Interviewer: The target is a nuclear transport factor 2 family protein from Actinomycetes: MSDTIDDIVHTYFAAWNDLDRGHRNATIEAIFTENATVIDPDWTAEGRNDIAAAIGHAREEKLGNLMLTVTKVISTHHDLALFSWHLVQPDASTAAPLATGYGVMSMEEGRINRAYNFFG

The starting binder is a nanobody, numbered sequentially along its chain: QWQLVESGGGLVQAGGSLRLSCTASGFTFSPFNMGWYRQTAGNEREWVAFIYTTGLTVYADSVKGRFTISRDNAKNTVYLQMNSLKPEDTAVYYCATQKKENIQNISWGQGTPVTVSS

Computed backbone of the complex, before any changes:
């Protein structure tokens, strides 16, 4: 039954949080459609290779040890999901998040076709 | 009591096959991502294969096409079928569980050694 959109959202964030480049790239290759697009406030990427490069750059050069936590899958309908996230220091779970935001993703046959990010 | 137990390792000649198993006790596998890692002497553990709660499987390039990960949630068991083994596959193999909300929080088994002789 459902495999769920919830699991797909969490797998997307697993890629963002994965410090192992090889594992991260394999996950991105597997969870996105061939022509997928990710649109972040600061960049856009089209296709699996460009998505892997953009996420990898952010993970390796910008985020340090910070982690993205899915706080809620707020709503789903059709092939769309709306969700919220926090950027947190992993060892300070009671501290306020360093950033918050929302995302929307659309799926085709269980893979992400579009992902949009908004800072809150 | 919560634990992971690997089995199926041993000595095999190059070109041979082994099937590793990892069984959980004290908890149910189904809500966790599962994976196999390996470690050679003097090196850090490296990712080999991973299976997500969605059923999606991913593999390191060095084993793609030769190794297959699968899970049987009814038996609380994850498997690694290793075919066409090479001496370079010699390592201690570890089973791992991972919470989907915090992939840095990995729980490990004790490891099962695999030796591939030329």
């Amino acid at each position: 039954m459902s495999d769920t959109i919830d699991d797909i959202v969490h797998t997307y964030f697993a890629a963002w949080n994965d410090l192992d480049r090889g594992h991260r790239n394999a996950t991105i290759e597997a969870i996105f459609t061939e022509n997928a697009t990710v649109i972040d406030p600061d960049w856009t990427a089209e296709g699996r290779n460009d998505i892997a490069a953009a996420i990898g750059h952010a993970r390796e050069e910008k985020l340090g040890n910070l982690m993205l936590t899915v706080t809620k899958v707020i709503s789903t309908h059709h092939d769309l999901a709306l969700f919220s996230w926090h950027l947190v220091q992993p060892d300070a779970s009671t501290a306020a998040p360093l950033a918050t935001g929302y995302g929307v993703m659309s799926m085709e046959e269980g893979r992400i076709n579009r992902a949009y990010n908004f800072f809150g | 009591q919560w634990q992971l137990v690997e089995s199926g390792g041993g000595l095999v000649q190059a070109g041979g096959s082994l099937r590793l198993s990892c069984t959980a006790s004290g908890f149910t596998f189904s809500p966790f991502n599962m994976g196999w890692y390996r470690q050679t002497a003097g090196n850090e553990r490296e990712w080999v294969a991973f299976i997500y709660t969605t059923g999606l499987t991913v593999y390191a390039d060095s084993v793609k096409g030769r190794f297959t990960i699968s899970r049987d949630n009814a038996k609380n068991t994850v498997y690694l079928q290793m075919n066409s083994l090479k001496p370079e596959d010699t390592a201690v193999y570890y089973c791992a569980t991972q919470k989907k909300e915090n992939i840095q929080n990995i729980s490990w088994g004790q490891g099962t050694p695999v030796t591939v002789s030329s």

Designer: All structures and outcomes here are predicted by a model rather than measured, so real binding may differ.

Interviewer: The first trial makes two swaps in the binder, V58Y and Q104T. How does it fare?

Designer: V58 in CDR2 rests against target A26, and Q104 in CDR3 against target M67. The pair ranks worse than the start, and the binder cannot be placed reliably. Tyrosine may be too large for the valine's spot, but either swap could be responsible.

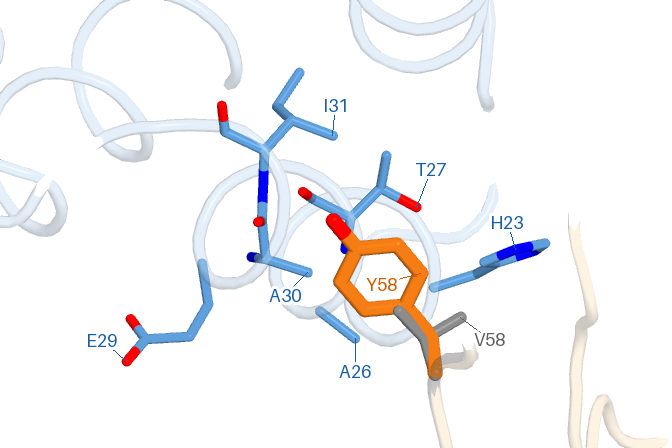
V58Y laid onto the earlier pose, with the old side chain gray, the new one orange, and target residues including A26, T27 and A30 blue. Each close-up shows one of several predicted models, with close polar atoms joined by dashes; a bond that most other predictions lack is treated as absent in the text.

Interviewer: What about V58L alone?

Designer: This lengthens the side chain facing target A26, and it comes out behind the start. The pose is uncertain. Leucine is hydrophobic too, so valine's compact shape probably matters beside this helix.

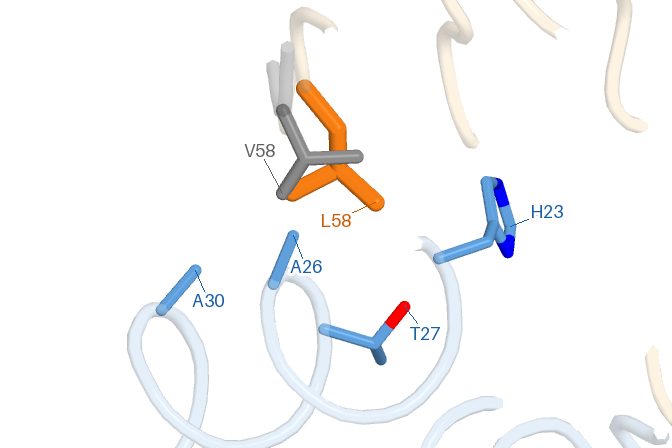
V58L beside target H23, A26, T27 and A30.

Interviewer: And L56I, also in CDR2?

Designer: L56 lies against target A30. The swap ranks far better and becomes the working design. Isoleucine only grazes target A30 and I31, while binder T54 gains contact with target I8. Branching closer to the backbone may let the loop settle against the helices, though these small contact changes hardly explain so large a gain.

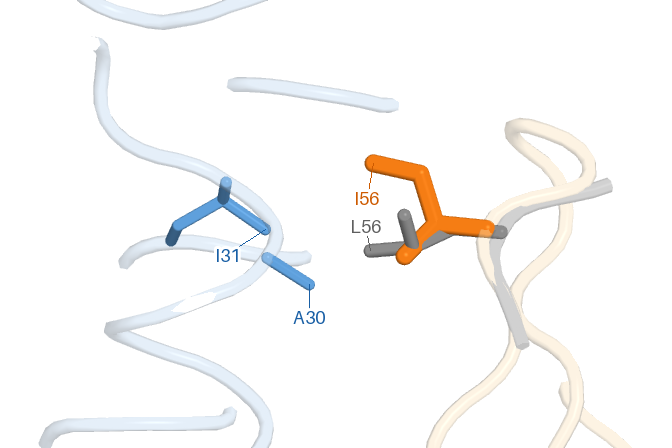
L56I with target A30 and I31.

Interviewer: With I56 in place, what does V58H do?

Designer: It replaces the valine on target A26 with a polar ring. The variant falls far behind, with no dependable pose. A small nonpolar side chain seems a better partner for alanine's methyl group.

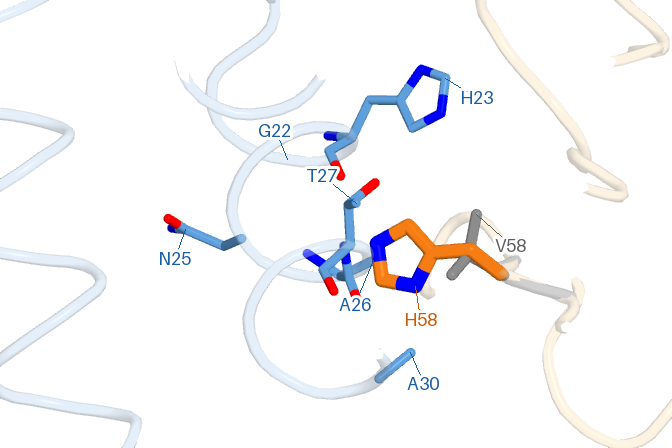
V58H laid onto the earlier pose, near target H23, N25, A26 and T27.

Interviewer: How does I56F compare?

Designer: I56 has only its light touch on target A30 and I31. Phenylalanine ranks far worse, and its contacts cannot be trusted. The ring may not fit, since a light contact need not mean spare room.

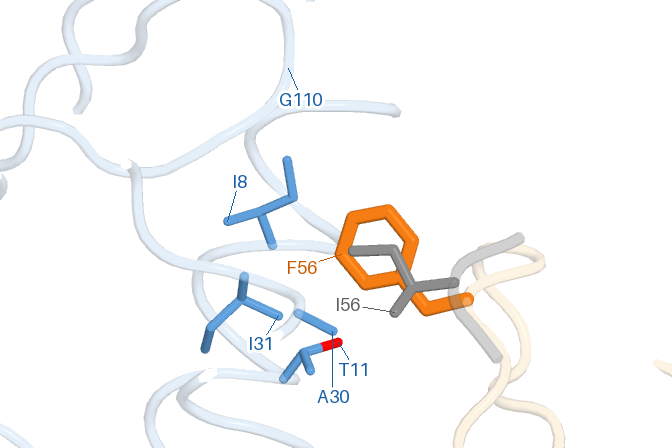
I56F among target I8, T11, A30 and I31.

Interviewer: What happens with E101Q in CDR3?

Designer: E101 sits against target H10, and its neutral counterpart comes out far behind. Glutamine keeps that contact, reaches target T69 and V70, and hydrogen bonds to V70's backbone, while its own backbone bonds to target N17. The added contacts do not explain the drop, but the lost negative charge may matter.

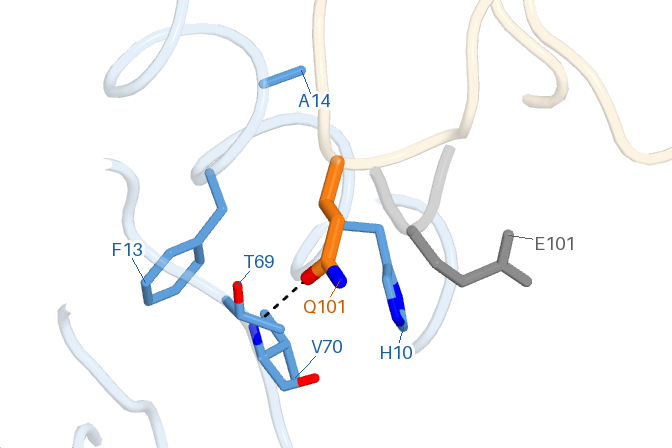
E101Q with target H10, T69 and V70, the old binder laid onto the new pose.

Interviewer: And F50I in CDR2?

Designer: F50 leans on target H23. With isoleucine the design ranks far worse and has no reliable placement. A flat aromatic face probably suits the histidine ring better than a branched chain does.

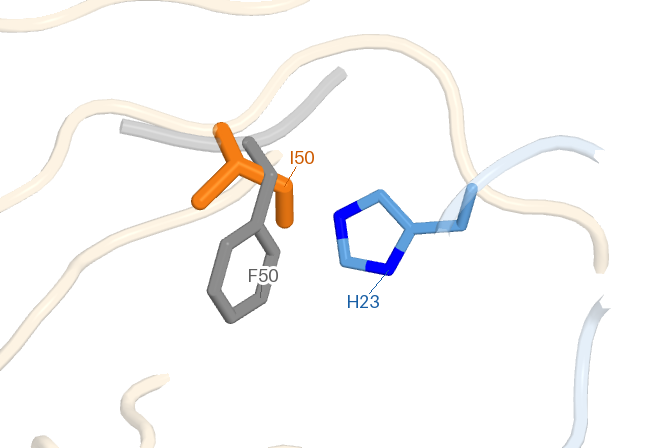
F50I next to target H23.

Interviewer: Suppose F50L and I56W come together?

Designer: They change the ring against target H23 and the residue brushing target A30 and I31. The prediction puts the pair far behind and leaves the pose unresolved. Removing one ring or adding a bulky one could each hurt, and this trial cannot separate them.

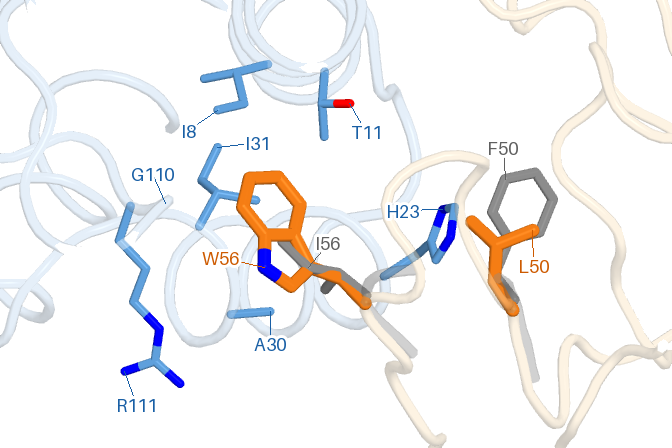
F50L and I56W with target residues including H23, A30 and I31.

Interviewer: What does T53R do in CDR2?

Designer: T53 hydrogen bonds to target D7. Arginine ranks far worse. It forms a salt bridge with D7, but binder T54 loses target I8 and binder I103 loses target A14. Accommodating the long side chain may cost more packing than the charge pair repays.

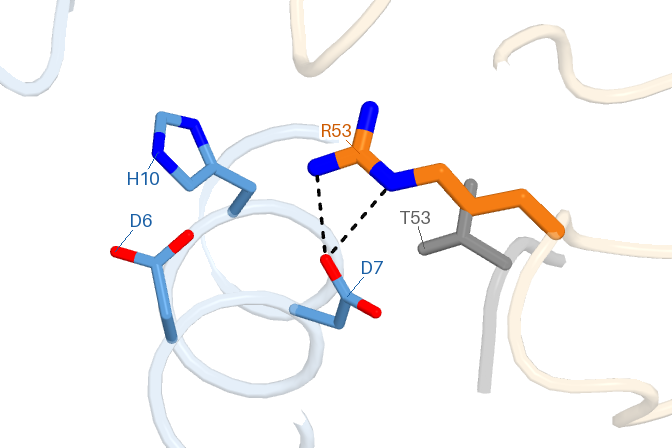
T53R near target D6, D7 and H10.

Interviewer: And next door, T54P?

Designer: T54 touches target D7 and I8. Proline comes out ahead and joins I56 in the working design. It touches the same residues, so the benefit may come from its ring holding the loop in a suitable shape.

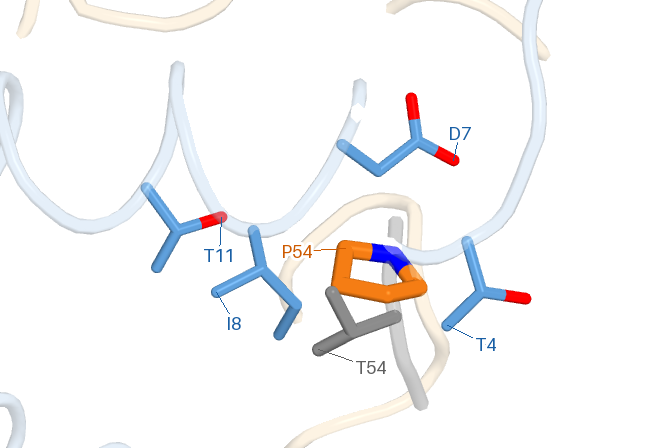
T54P with target T4, D7, I8 and T11.

Interviewer: How does Q104G fare?

Designer: Here Q104 contacts target M67 and hydrogen bonds to the backbone of target N17. The ranking is about level, so the working design keeps glutamine. Glycine makes no lasting contact, which suggests those interactions contribute little.

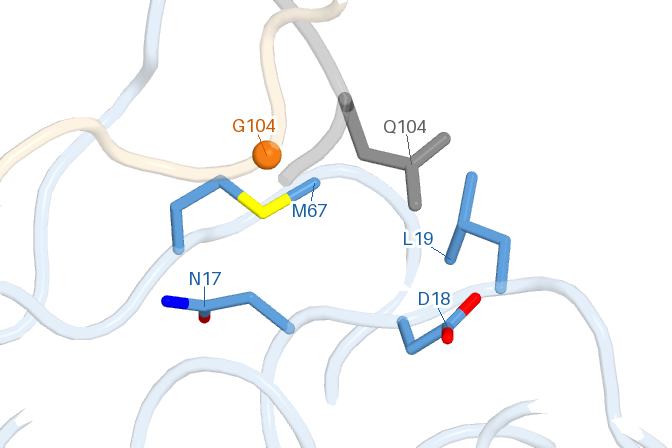
Q104G near target N17, D18, L19 and M67.

Interviewer: What about Y52L with E101P?

Designer: Y52 in CDR2 lies against target T11 and T27 and hydrogen bonds to H23 and T27, while E101 touches target H10. This pair ranks far worse. The binder shifts: L52 retains only T11, P101 meets target M67, and binder K100 leaves H10, although binder T53 gains a hydrogen bond to T11. Losing tyrosine's bonds or constraining CDR3 could each be the cause.

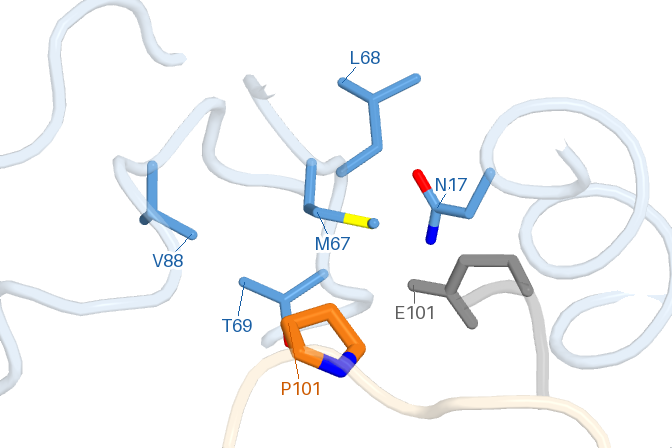
E101P with target N17, M67 and T69, the old binder laid onto the new pose.

Interviewer: And Y52S by itself?

Designer: This keeps a hydroxyl but removes the ring between target T11, H23 and T27. It lands far behind, without a trustworthy pose. Serine is probably too short to replace either the packing or the hydrogen bonds.

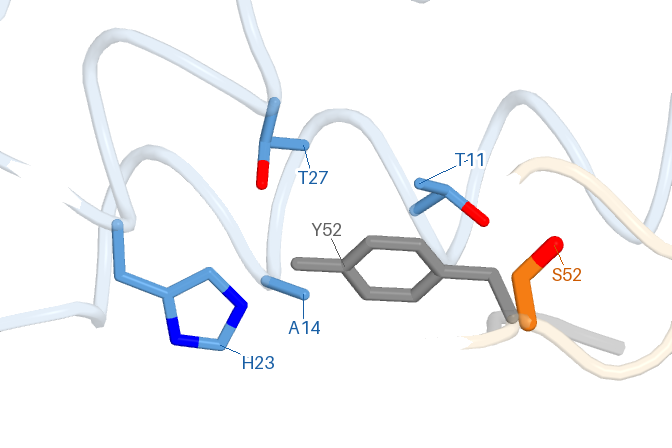
Y52S laid onto the earlier pose, with target T11, A14, H23 and T27.

Interviewer: What comes of I103Y in CDR3?

Designer: I103 currently touches target N17. Tyrosine ranks about the same and is not carried forward. It contacts target F13, A14 and N17 and hydrogen bonds to the backbone of target H10. There seems to be room for a ring, but filling it brings no clear advantage.

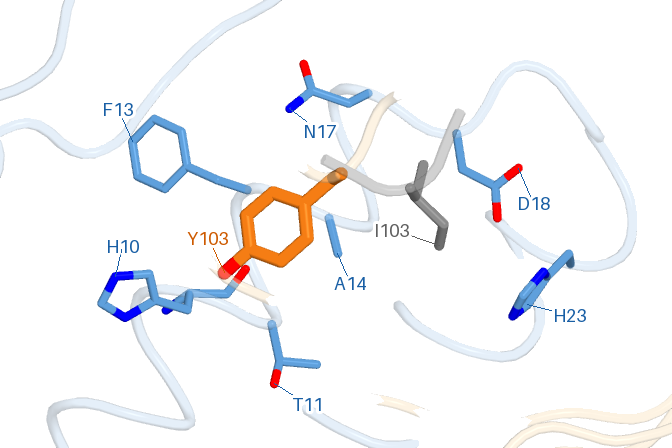
I103Y among target H10, F13, A14 and N17.

Interviewer: How about F50R?

Designer: The ring on target H23 gives way to a flexible, positively charged chain. The result ranks far worse, and the model cannot settle on a pose. As with isoleucine, the missing aromatic packing is a likely reason.

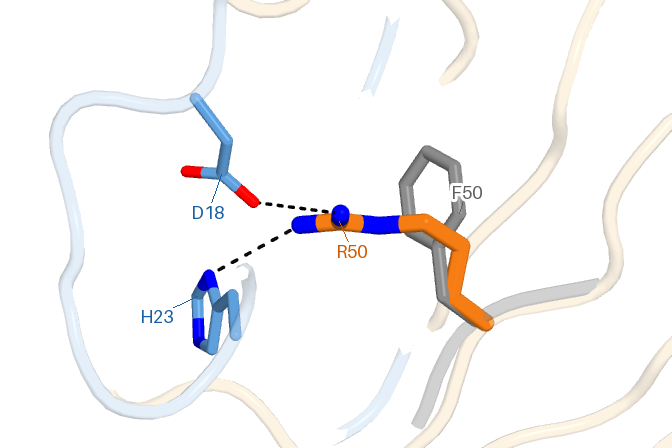
F50R with target D18 and H23.

Interviewer: What if P31S and I103T are combined?

Designer: P31 in CDR1 has no consistent target contact, and I103 touches target N17. The pair comes out ahead, and both swaps enter the working design. S31 still lacks a regular partner, while T103 rests on target A14. The smaller threonine may fit better, or serine may relax CDR1, but neither can be credited alone.

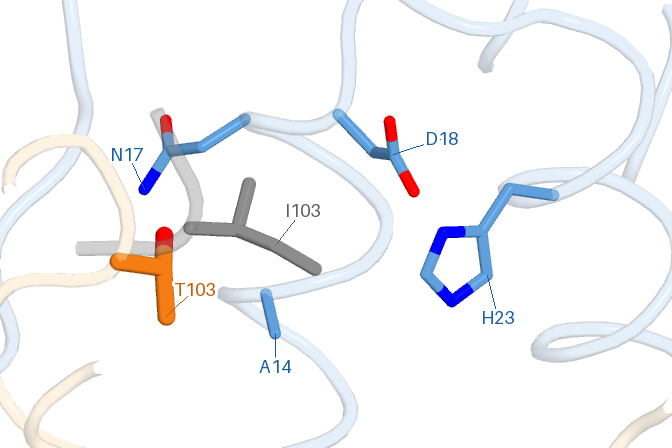
I103T beside target A14, N17, D18 and H23.

Interviewer: From there, what does Q104A do?

Designer: Q104 still touches target M67 and bonds to the backbone of target N17. The ranking hardly moves, so glutamine stays. Alanine keeps the M67 contact, and binder T103 picks up a hydrogen bond to N17. As glycine suggests too, the long side chain looks dispensable.

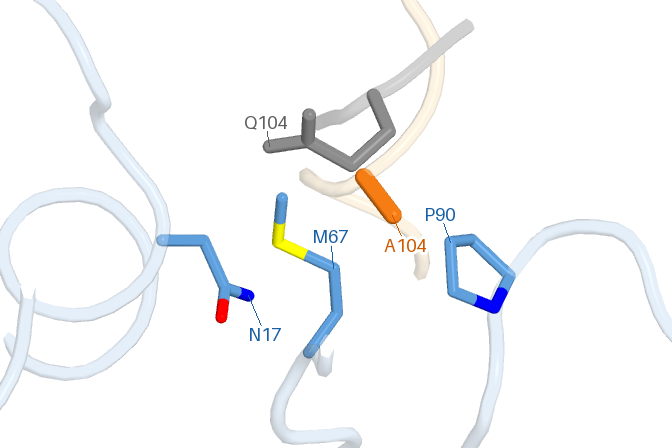
Q104A with target N17, M67 and P90.

Interviewer: And Y59L together with T103E?

Designer: Y59 in CDR2 just brushes target A26, and T103 sits on target A14. This variant ranks worse. L59 has no stable contact, and E103 lies near the negatively charged target D18. Binder K100 loses its salt bridge to target D6, although binder E101 gains a hydrogen bond to target H10 and contacts with F13 and A14. Charge repulsion is plausible, but Y59L may contribute.

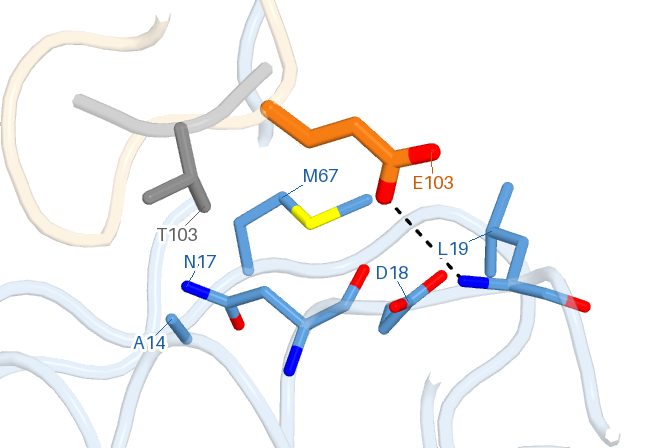
T103E near target A14, N17 and D18.

Interviewer: What does P54L do?

Designer: P54 rests against target D7 and I8. Leucine comes out far behind in the prediction. It keeps both contacts and adds target T4, while binder E101 gains hydrogen bonds involving target N17 and V70. Losing proline's rigidity while adding bulk may disturb how the loop sits.

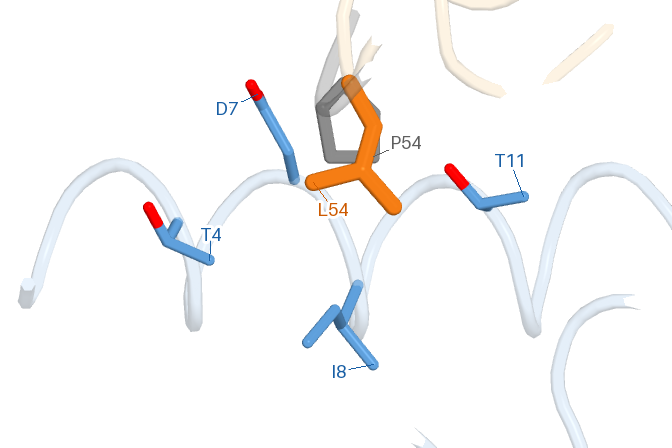
P54L with target T4, D7, I8 and T11.

Interviewer: Which design ranks best overall?

Designer: The one carrying P31S, T54P, L56I and I103T. It ranks far better than the start and has a confidently predicted interface. Its sequence is: QWQLVESGGGLVQAGGSLRLSCTASGFTFSSFNMGWYRQTAGNEREWVAFIYTPGITVYADSVKGRFTISRDNAKNTVYLQMNSLKPEDTAVYYCATQKKENTQNISWGQGTPVTVSS

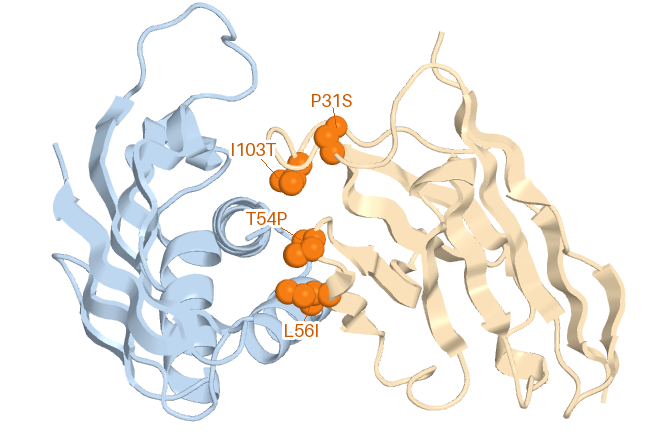
The final complex, with the target pale blue, the binder pale orange, and the side chains that differ from the start as orange spheres.

Interviewer: So what does this target want from a binder?

Designer: The predictions favor aromatic side chains against the target helix around H23. Binder F50 meets that histidine, and Y52 combines packing with hydrogen bonds to target H23 and T27. Framework W47 covers target G22, H23 and A26, though no trial varies it.

Around those rings they favor compact CDR2 residues: threonine at 53 bonding to target D7, proline at 54 against D7 and I8, isoleucine at 56, and valine at 58 on target A26. In CDR3 they favor glutamate at 101 beside target H10, while K100, also never varied, forms salt bridges with target D6 and D7. Positions 103 and 104 are more tolerant, and threonine at 103 is favored in combination with serine at 31.

The predictions argue against removing the rings at 50 and 52, adding bulk at 53, 54, 56 or 58, neutralizing 101, and possibly placing a negative charge near target D18. They also give no reason to chase extra contacts, since several variants gain some and rank no better, or far worse.